Biochemist: A binder has to displace water from a largely helical surface that mixes hydrophobic side chains with charged ones. How can a nanobody cover the former without stranding the latter on this DUF6673 domain-containing protein from Eubacteriales?

The target sequence is: MSLFKFGNLEAEIDFTDVLFLENLEDAKQAMKEEAARVPKTGKTADIIRAQCQCYFNFFDRVIGEGAHEEMFQGKISLNACLDAADELLKFENDEATKLNGRYSEYTIQQHGNRQQRRNYNKQHGKKQNKGNVTYYRNGNR

The starting nanobody is: QVQLVESGGGLVQAGGSLRLSCAASGSLGGFLVRGWYRQAPGKQRELVAAIDFFEMTNYADSVKGRFTLSRDNAKNTVYLQMNSLKPEDTAVYYCNVGSSGDYWGQGTQVTVSS

Folding the sequences together gives this model.
Amino acid sequence: MSLFKFGNLEAEIDFTDVLFLENLEDAKQAMKEEAARVPKTGKTADIIRAQCQCYFNFFDRVIGEGAHEEMFQGKISLNACLDAADELLKFENDEATKLNGRYSEYTIQQHGNRQQRRNYNKQHGKKQNKGNVTYYRNGNR
Amino acid sequence: QVQLVESGGGLVQAGGSLRLSCAASGSLGGFLVRGWYRQAPGKQRELVAAIDFFEMTNYADSVKGRFTLSRDNAKNTVYLQMNSLKPEDTAVYYCNVGSSGDYWGQGTQVTVSS
């Protein structure tokens, strides 16, 4: 079981779960609509605060209510929001690599044992979480 | 998995124009496409133009006024319109997903002859 981690947040995310994917599409659409309403002029701090709120809402929709509070711990920083989005993208890519590895292991066993499980499995060693566990999927959306 | 496809490069005379496109696949990749970098032979990769999700743009000084970045959020596609091209714009152009520069396509060659 792999956990997405950022700040104090640790969350199970399954990018192969249909309900999650449908919820993700809704969250992406909501963020597009909210972003279109952020002012392009005005005080820099006000604009950045509104931009951050769009990211906060996105993460709360994707992961669960209150997720952004654990992720950002009261910090309102566009750089932190971008870092979190980057980390979520990295997590999706890592999970996709693991899925492809499952398919490759099946193919290898069909052509005889090549003793390749050792090399593949070392990059997927057990991850142990030592931080506060705050959120998990609750079936929302 | 994230796949990035750059297109629109080619050979062009100085003073000419090209339009580059960047498309990404995957659940988050196209949503998070951010901009363009380039790498000339023997040089480090450098930022050319970036656009954030809120359509705020940042351009390298060397391309300001000549290059225009735009984003089509409906298509999750980022475009780079390059006008008044100069030989020093010759490089491989890469689009990028995310703020860290960790995800790149294969690049598209732009060659500007004098």

Structural biologist: All the structures and binding outcomes here come from computation, and none from measurement. Numbering runs sequentially along each chain, with no antibody scheme. Each variant is compared with the parent sequence, the best design up to that point.

Biochemist: What does p.Phe54Tyr do in CDR2?

Structural biologist: Binder Phe54 rests against target Ala35, Val38, Gln51, Cys54 and Tyr55, with a backbone hydrogen bond to Lys40. The variant ranks worse and has no reliable pose. The added hydroxyl may be awkward to bury there.

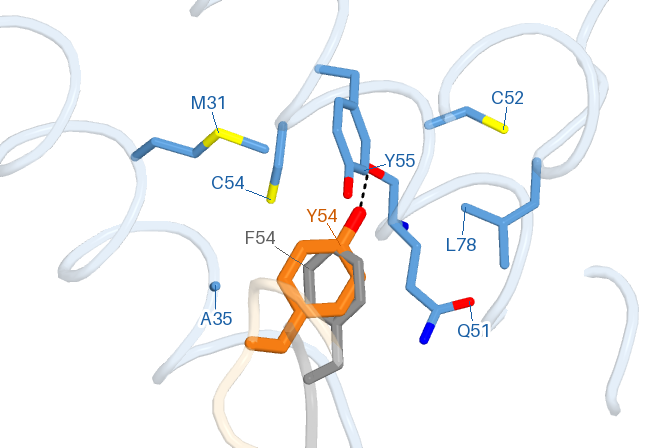
p.Phe54Tyr near target Ala35, Gln51, Cys54 and Tyr55, with the old side chain gray, the new one orange and target residues blue. Only one of the repeated predictions is pictured each time, with dashes for its possible hydrogen bonds; the text counts only contacts that most of the models share.

Biochemist: And next door, p.Glu55Thr?

Structural biologist: Binder Glu55 has no consistent contact with the target. The variant is a poorer predicted binder, again without a dependable pose, and the contacts do not explain why.

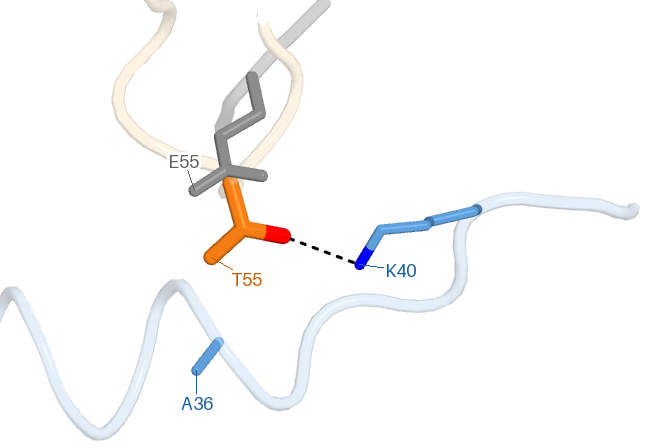
p.Glu55Thr with target Ala36 and Lys40.

Biochemist: What about p.Asp52His in the same loop?

Structural biologist: Binder Asp52 only grazes target Gln51. Histidine ranks worse, and the model cannot place the nanobody with confidence. Perhaps the small carboxylate helps shape CDR2.

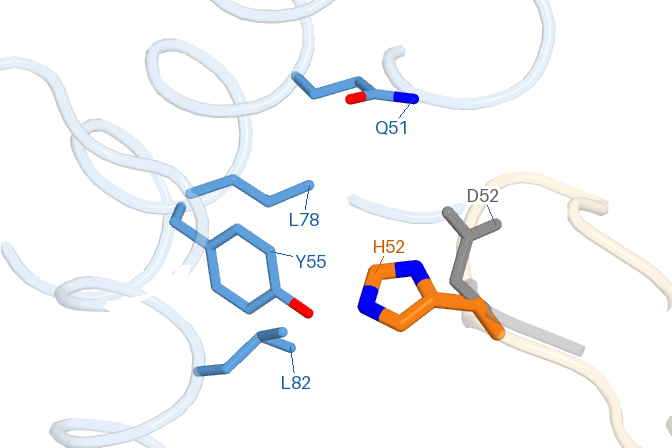
p.Asp52His with target Gln51, Tyr55, Leu78 and Leu82.

Biochemist: How does p.Met56Asn fare?

Structural biologist: Binder Met56 also just brushes target Gln51. This variant is a far better predicted binder and becomes the parent sequence. Asparagine lightly touches Gln51 and Leu78, while binder Phe54 loses Val38. That hardly explains so large a gain, though a short polar group may suit the interface's edge.

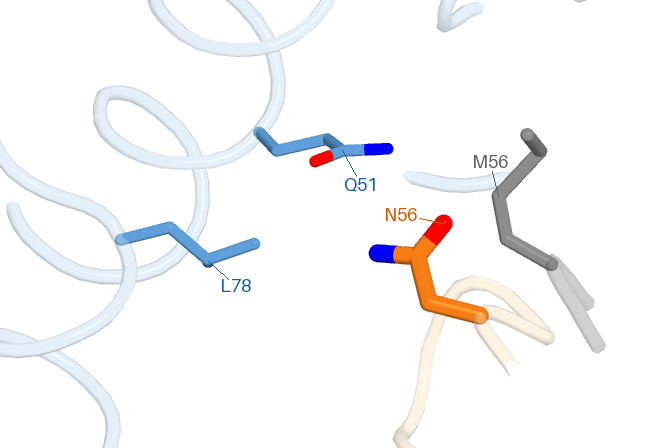
p.Met56Asn with target Gln51 and Leu78.

Biochemist: Over in CDR3, what comes of p.Val97Ala?

Structural biologist: Binder Val97 makes glancing contact with target Leu89. The replacement ranks worse. Alanine has no steady partner, and binder Ser27 loses a hydrogen bond to Glu92, despite gains for binder Val2 and Phe54. A methyl group is probably too short to help cover Leu89.

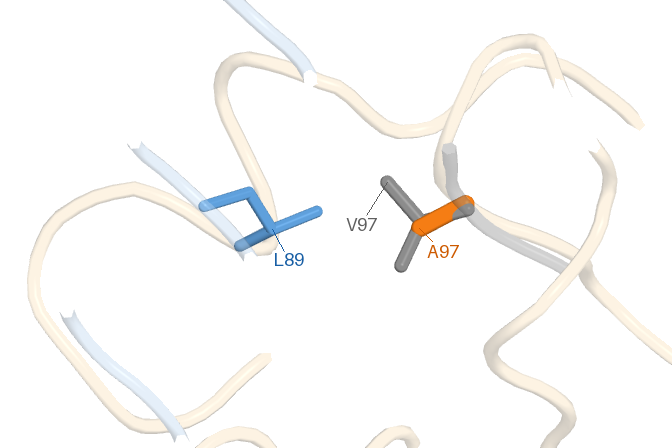
p.Val97Ala with target Leu89.

Biochemist: And p.Phe54Asn?

Structural biologist: In this parent sequence, the ring lies against target Met31, Ala35, Gln51, Cys54 and Tyr55. Asparagine makes a poorer predicted binder. The pose shifts: it hydrogen-bonds to the backbone of Ala35 and Val38 and leans on Lys40, which forms a salt bridge with binder Asp52. Those polar gains apparently cannot replace the ring's packing.

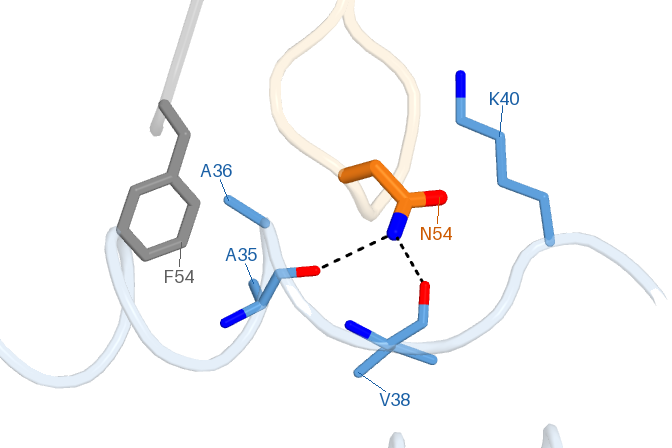
p.Phe54Asn with target Ala35, Val38 and Lys40, the old binder laid onto the new pose.

Biochemist: What happens with p.Asn56Gln?

Structural biologist: Binder Asn56 skims target Gln51 and Leu78. With glutamine, the design ranks worse, and only the light touch on Gln51 remains at this position. Since methionine also trails asparagine, length may matter as well as polarity.

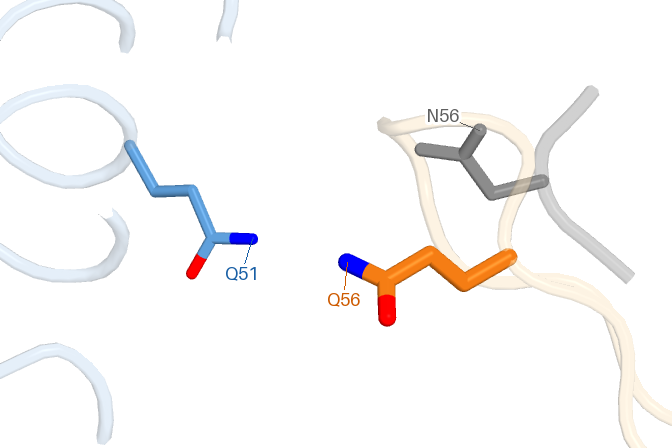
p.Asn56Gln with target Gln51, the old binder laid onto the new pose.

Biochemist: How about p.Asp52Ala?

Structural biologist: Binder Asp52 now has only marginal contact with target Leu78 and Leu82. The variant ranks far worse. Alanine has no stable contact, and binder Ser27, Phe53 and Tyr103 lose interactions with Glu92, Lys32 and Asn93, respectively. With both larger and smaller replacements falling behind, I infer that aspartate supports the binding conformation.

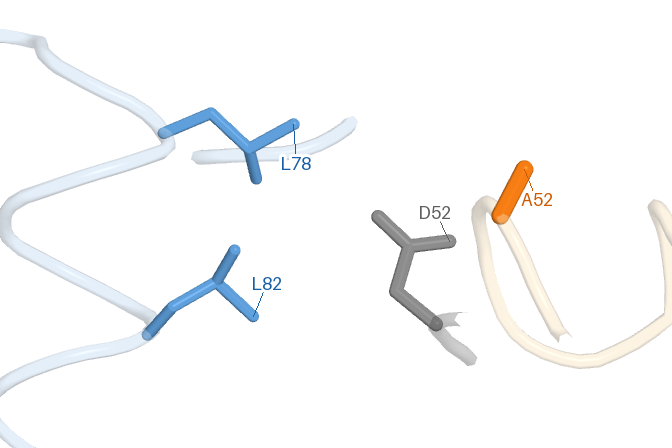
p.Asp52Ala with target Leu78 and Leu82.

Biochemist: In CDR1, what does p.Leu28Phe do?

Structural biologist: Binder Leu28 nestles among target Phe15, Leu24, Leu88, Leu89 and Glu92. The result is a poorer predicted binder. The ring keeps Leu88 and Leu89 but trades Phe15 and Leu24 for Phe58 and Ala85. Backbone bonds to Glu92 appear, while binder Ser27 loses a bond to it. Branched leucine seems to fit this recess better.

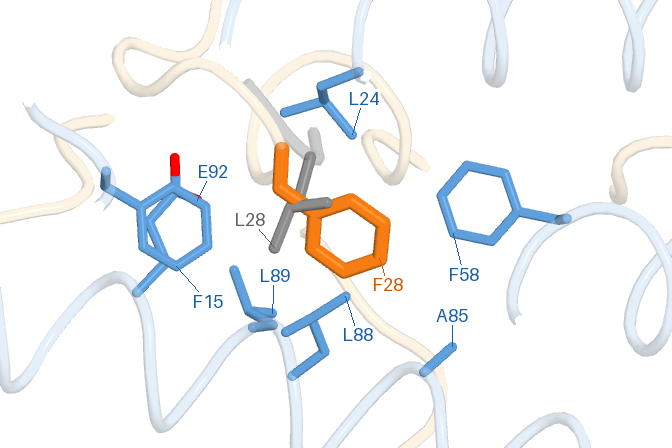
p.Leu28Phe with target Phe15, Leu24, Phe58, Ala85, Leu88 and Leu89.

Biochemist: And p.Phe53Ala, back in CDR2?

Structural biologist: Binder Phe53 lies across target Met31, Lys32 and Ala35. The variant ranks better and takes over as the parent sequence. Alanine scarcely meets Met31, Ala35 and Tyr55, but binder Phe54 regains Val38 and its backbone bond to Lys40, and binder Phe31 reaches Ala85. Removing bulk may let those rings settle.

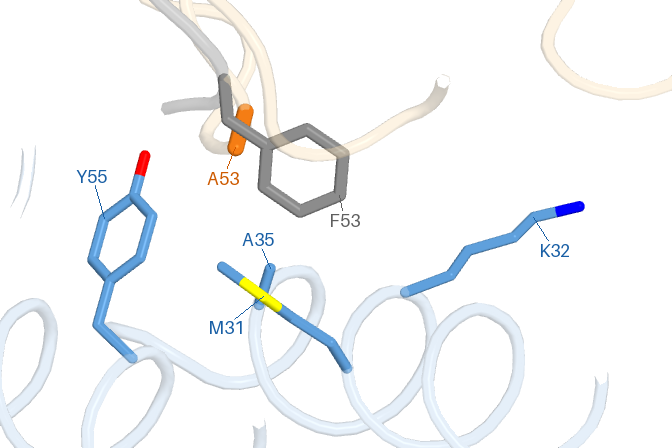
p.Phe53Ala with target Met31, Lys32, Ala35 and Tyr55.

Biochemist: What does p.Phe54Tyr do in that background?

Structural biologist: Binder Phe54 again contacts target Ala35, Val38, Gln51, Cys54, Tyr55 and Lys40. Tyrosine gives a far poorer predicted binder. It keeps those contacts and adds a hydrogen bond to Gln51's backbone, but binder Phe31 loses Tyr55 and Ala85, even as other CDR1 contacts form. Accommodating the hydroxyl may disturb the neighboring packing.

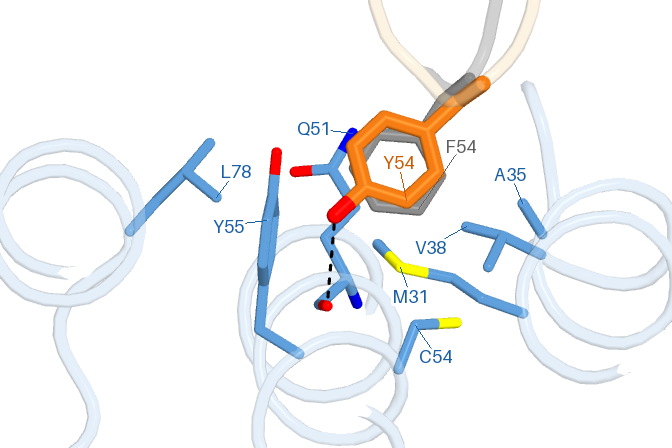
p.Phe54Tyr with target Ala35, Val38, Gln51, Cys54 and Tyr55.

Biochemist: What about the combination p.Ser27His + p.Phe31Leu + p.Tyr103Trp?

Structural biologist: Binder Ser27 hydrogen-bonds to target Lys28 and Glu92. Binder Phe31 contacts Met31, Tyr55, Phe58 and Ala85, and Tyr103 rests on Leu89 and Asn93. Together the replacements make a better predicted binder, the new parent sequence. In a shifted pose, His27 keeps the backbone bonds and adds packing on Leu21 and Leu24, Leu31 gives up only Ala85, and Trp103 extends to Lys90. Binder Asn56 also hydrogen-bonds to Lys40. Broader coverage may help, but no single replacement can be credited.

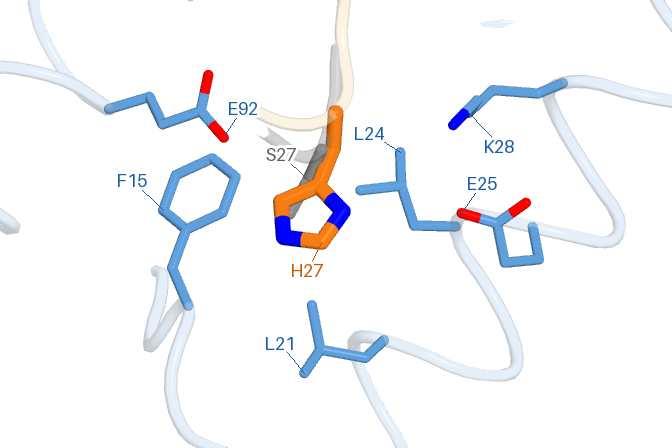
p.Ser27His with target Leu21, Leu24, Lys28 and Glu92.

Biochemist: And p.Arg34Met?

Structural biologist: Binder Arg34 has no lasting contact with the target. The variant ranks about the same, so the parent sequence stands. Methionine finds no partner either, which probably explains the indifference.

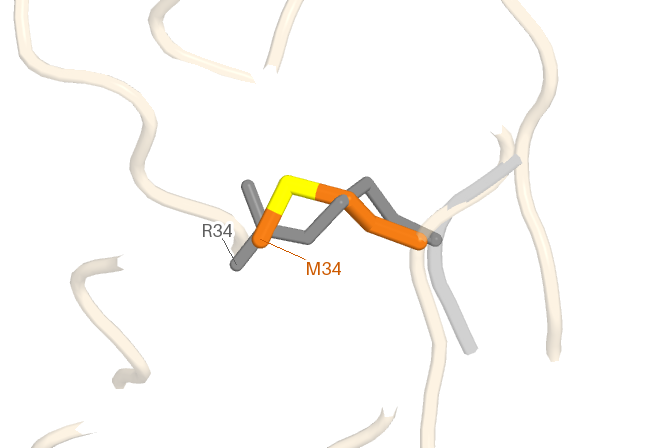
p.Arg34Met, with no target residue close enough to be drawn.

Biochemist: How does p.Leu31Trp + p.Val33Trp + p.Phe54Asn turn out?

Structural biologist: Binder Leu31 sits against target Met31, Tyr55 and Phe58, Val33 grazes Leu82, and Phe54 occupies its site between Ala35 and Tyr55. This variant ranks far worse, with no trustworthy pose. The tryptophans may crowd the interface, but Asn54 already ranks worse alone in an earlier background, so their share is unclear.

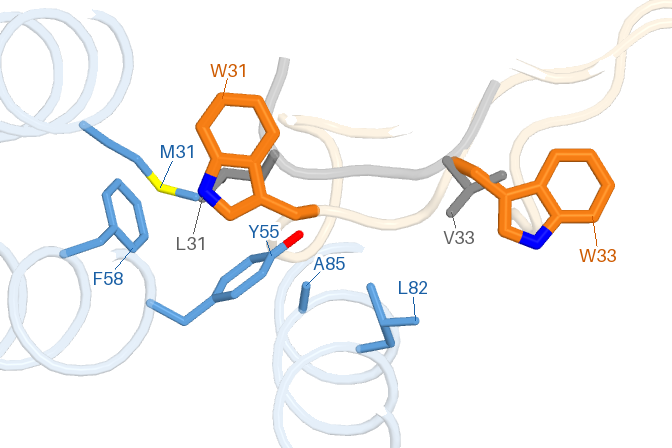
p.Leu31Trp and p.Val33Trp with target Met31, Tyr55, Phe58 and Leu82, the variant laid onto the earlier design's pose.

Biochemist: What does p.Val97Met do?

Structural biologist: Binder Val97 now rests on target Leu89. Methionine yields a better predicted binder and is carried forward. It contacts the same leucine, the pose shifts, and binder Ser99 loses a hydrogen bond to Asp86. The contacts leave the reason open, though a longer, flexible side chain may cover Leu89 more snugly, consistent with alanine ranking worse.

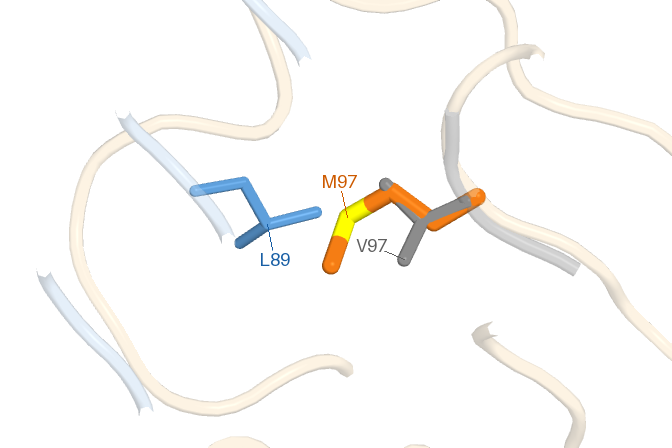
p.Val97Met with target Leu89.

Biochemist: Which design comes out best overall?

Structural biologist: The one carrying p.Ser27His + p.Phe31Leu + p.Phe53Ala + p.Met56Asn + p.Val97Met + p.Tyr103Trp. It ranks far better than the start, and its modelled interface is confident.

Its sequence is: QVQLVESGGGLVQAGGSLRLSCAASGHLGGLLVRGWYRQAPGKQRELVAAIDAFENTNYADSVKGRFTLSRDNAKNTVYLQMNSLKPEDTAVYYCNMGSSGDWWGQGTQVTVSS

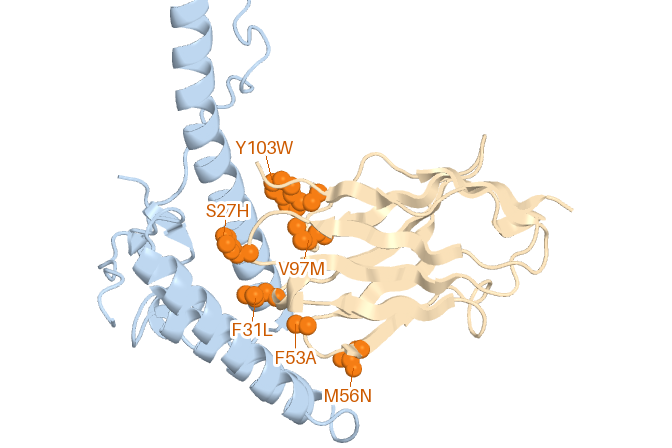
The final complex, with the target pale blue, the binder pale orange and side chains that differ from the start as orange spheres.

Biochemist: So what does this target want from a binder?

Structural biologist: The predictions favor well-fitted hydrophobic side chains on two patches. On one, binder Phe54 meets target Ala35, Val38, Cys54 and Tyr55, while Leu31 covers Met31, Tyr55 and Phe58. On the other, binder Val2, Leu28, Leu32, Met97 and Trp103 surround target Leu89. Hydrogen bonds, mostly from the binder's backbone, serve target Lys28, Lys40, Asp86 and Glu92.

In CDR2, they favor aspartate at 52, glutamate at 55, a small residue at 53 and a short amide at 56. His27, Leu31 and Trp103 are supported only as a set. They disfavor tyrosine or asparagine at binder position 54, phenylalanine at 28 and alanine at 97, even where new hydrogen bonds appear.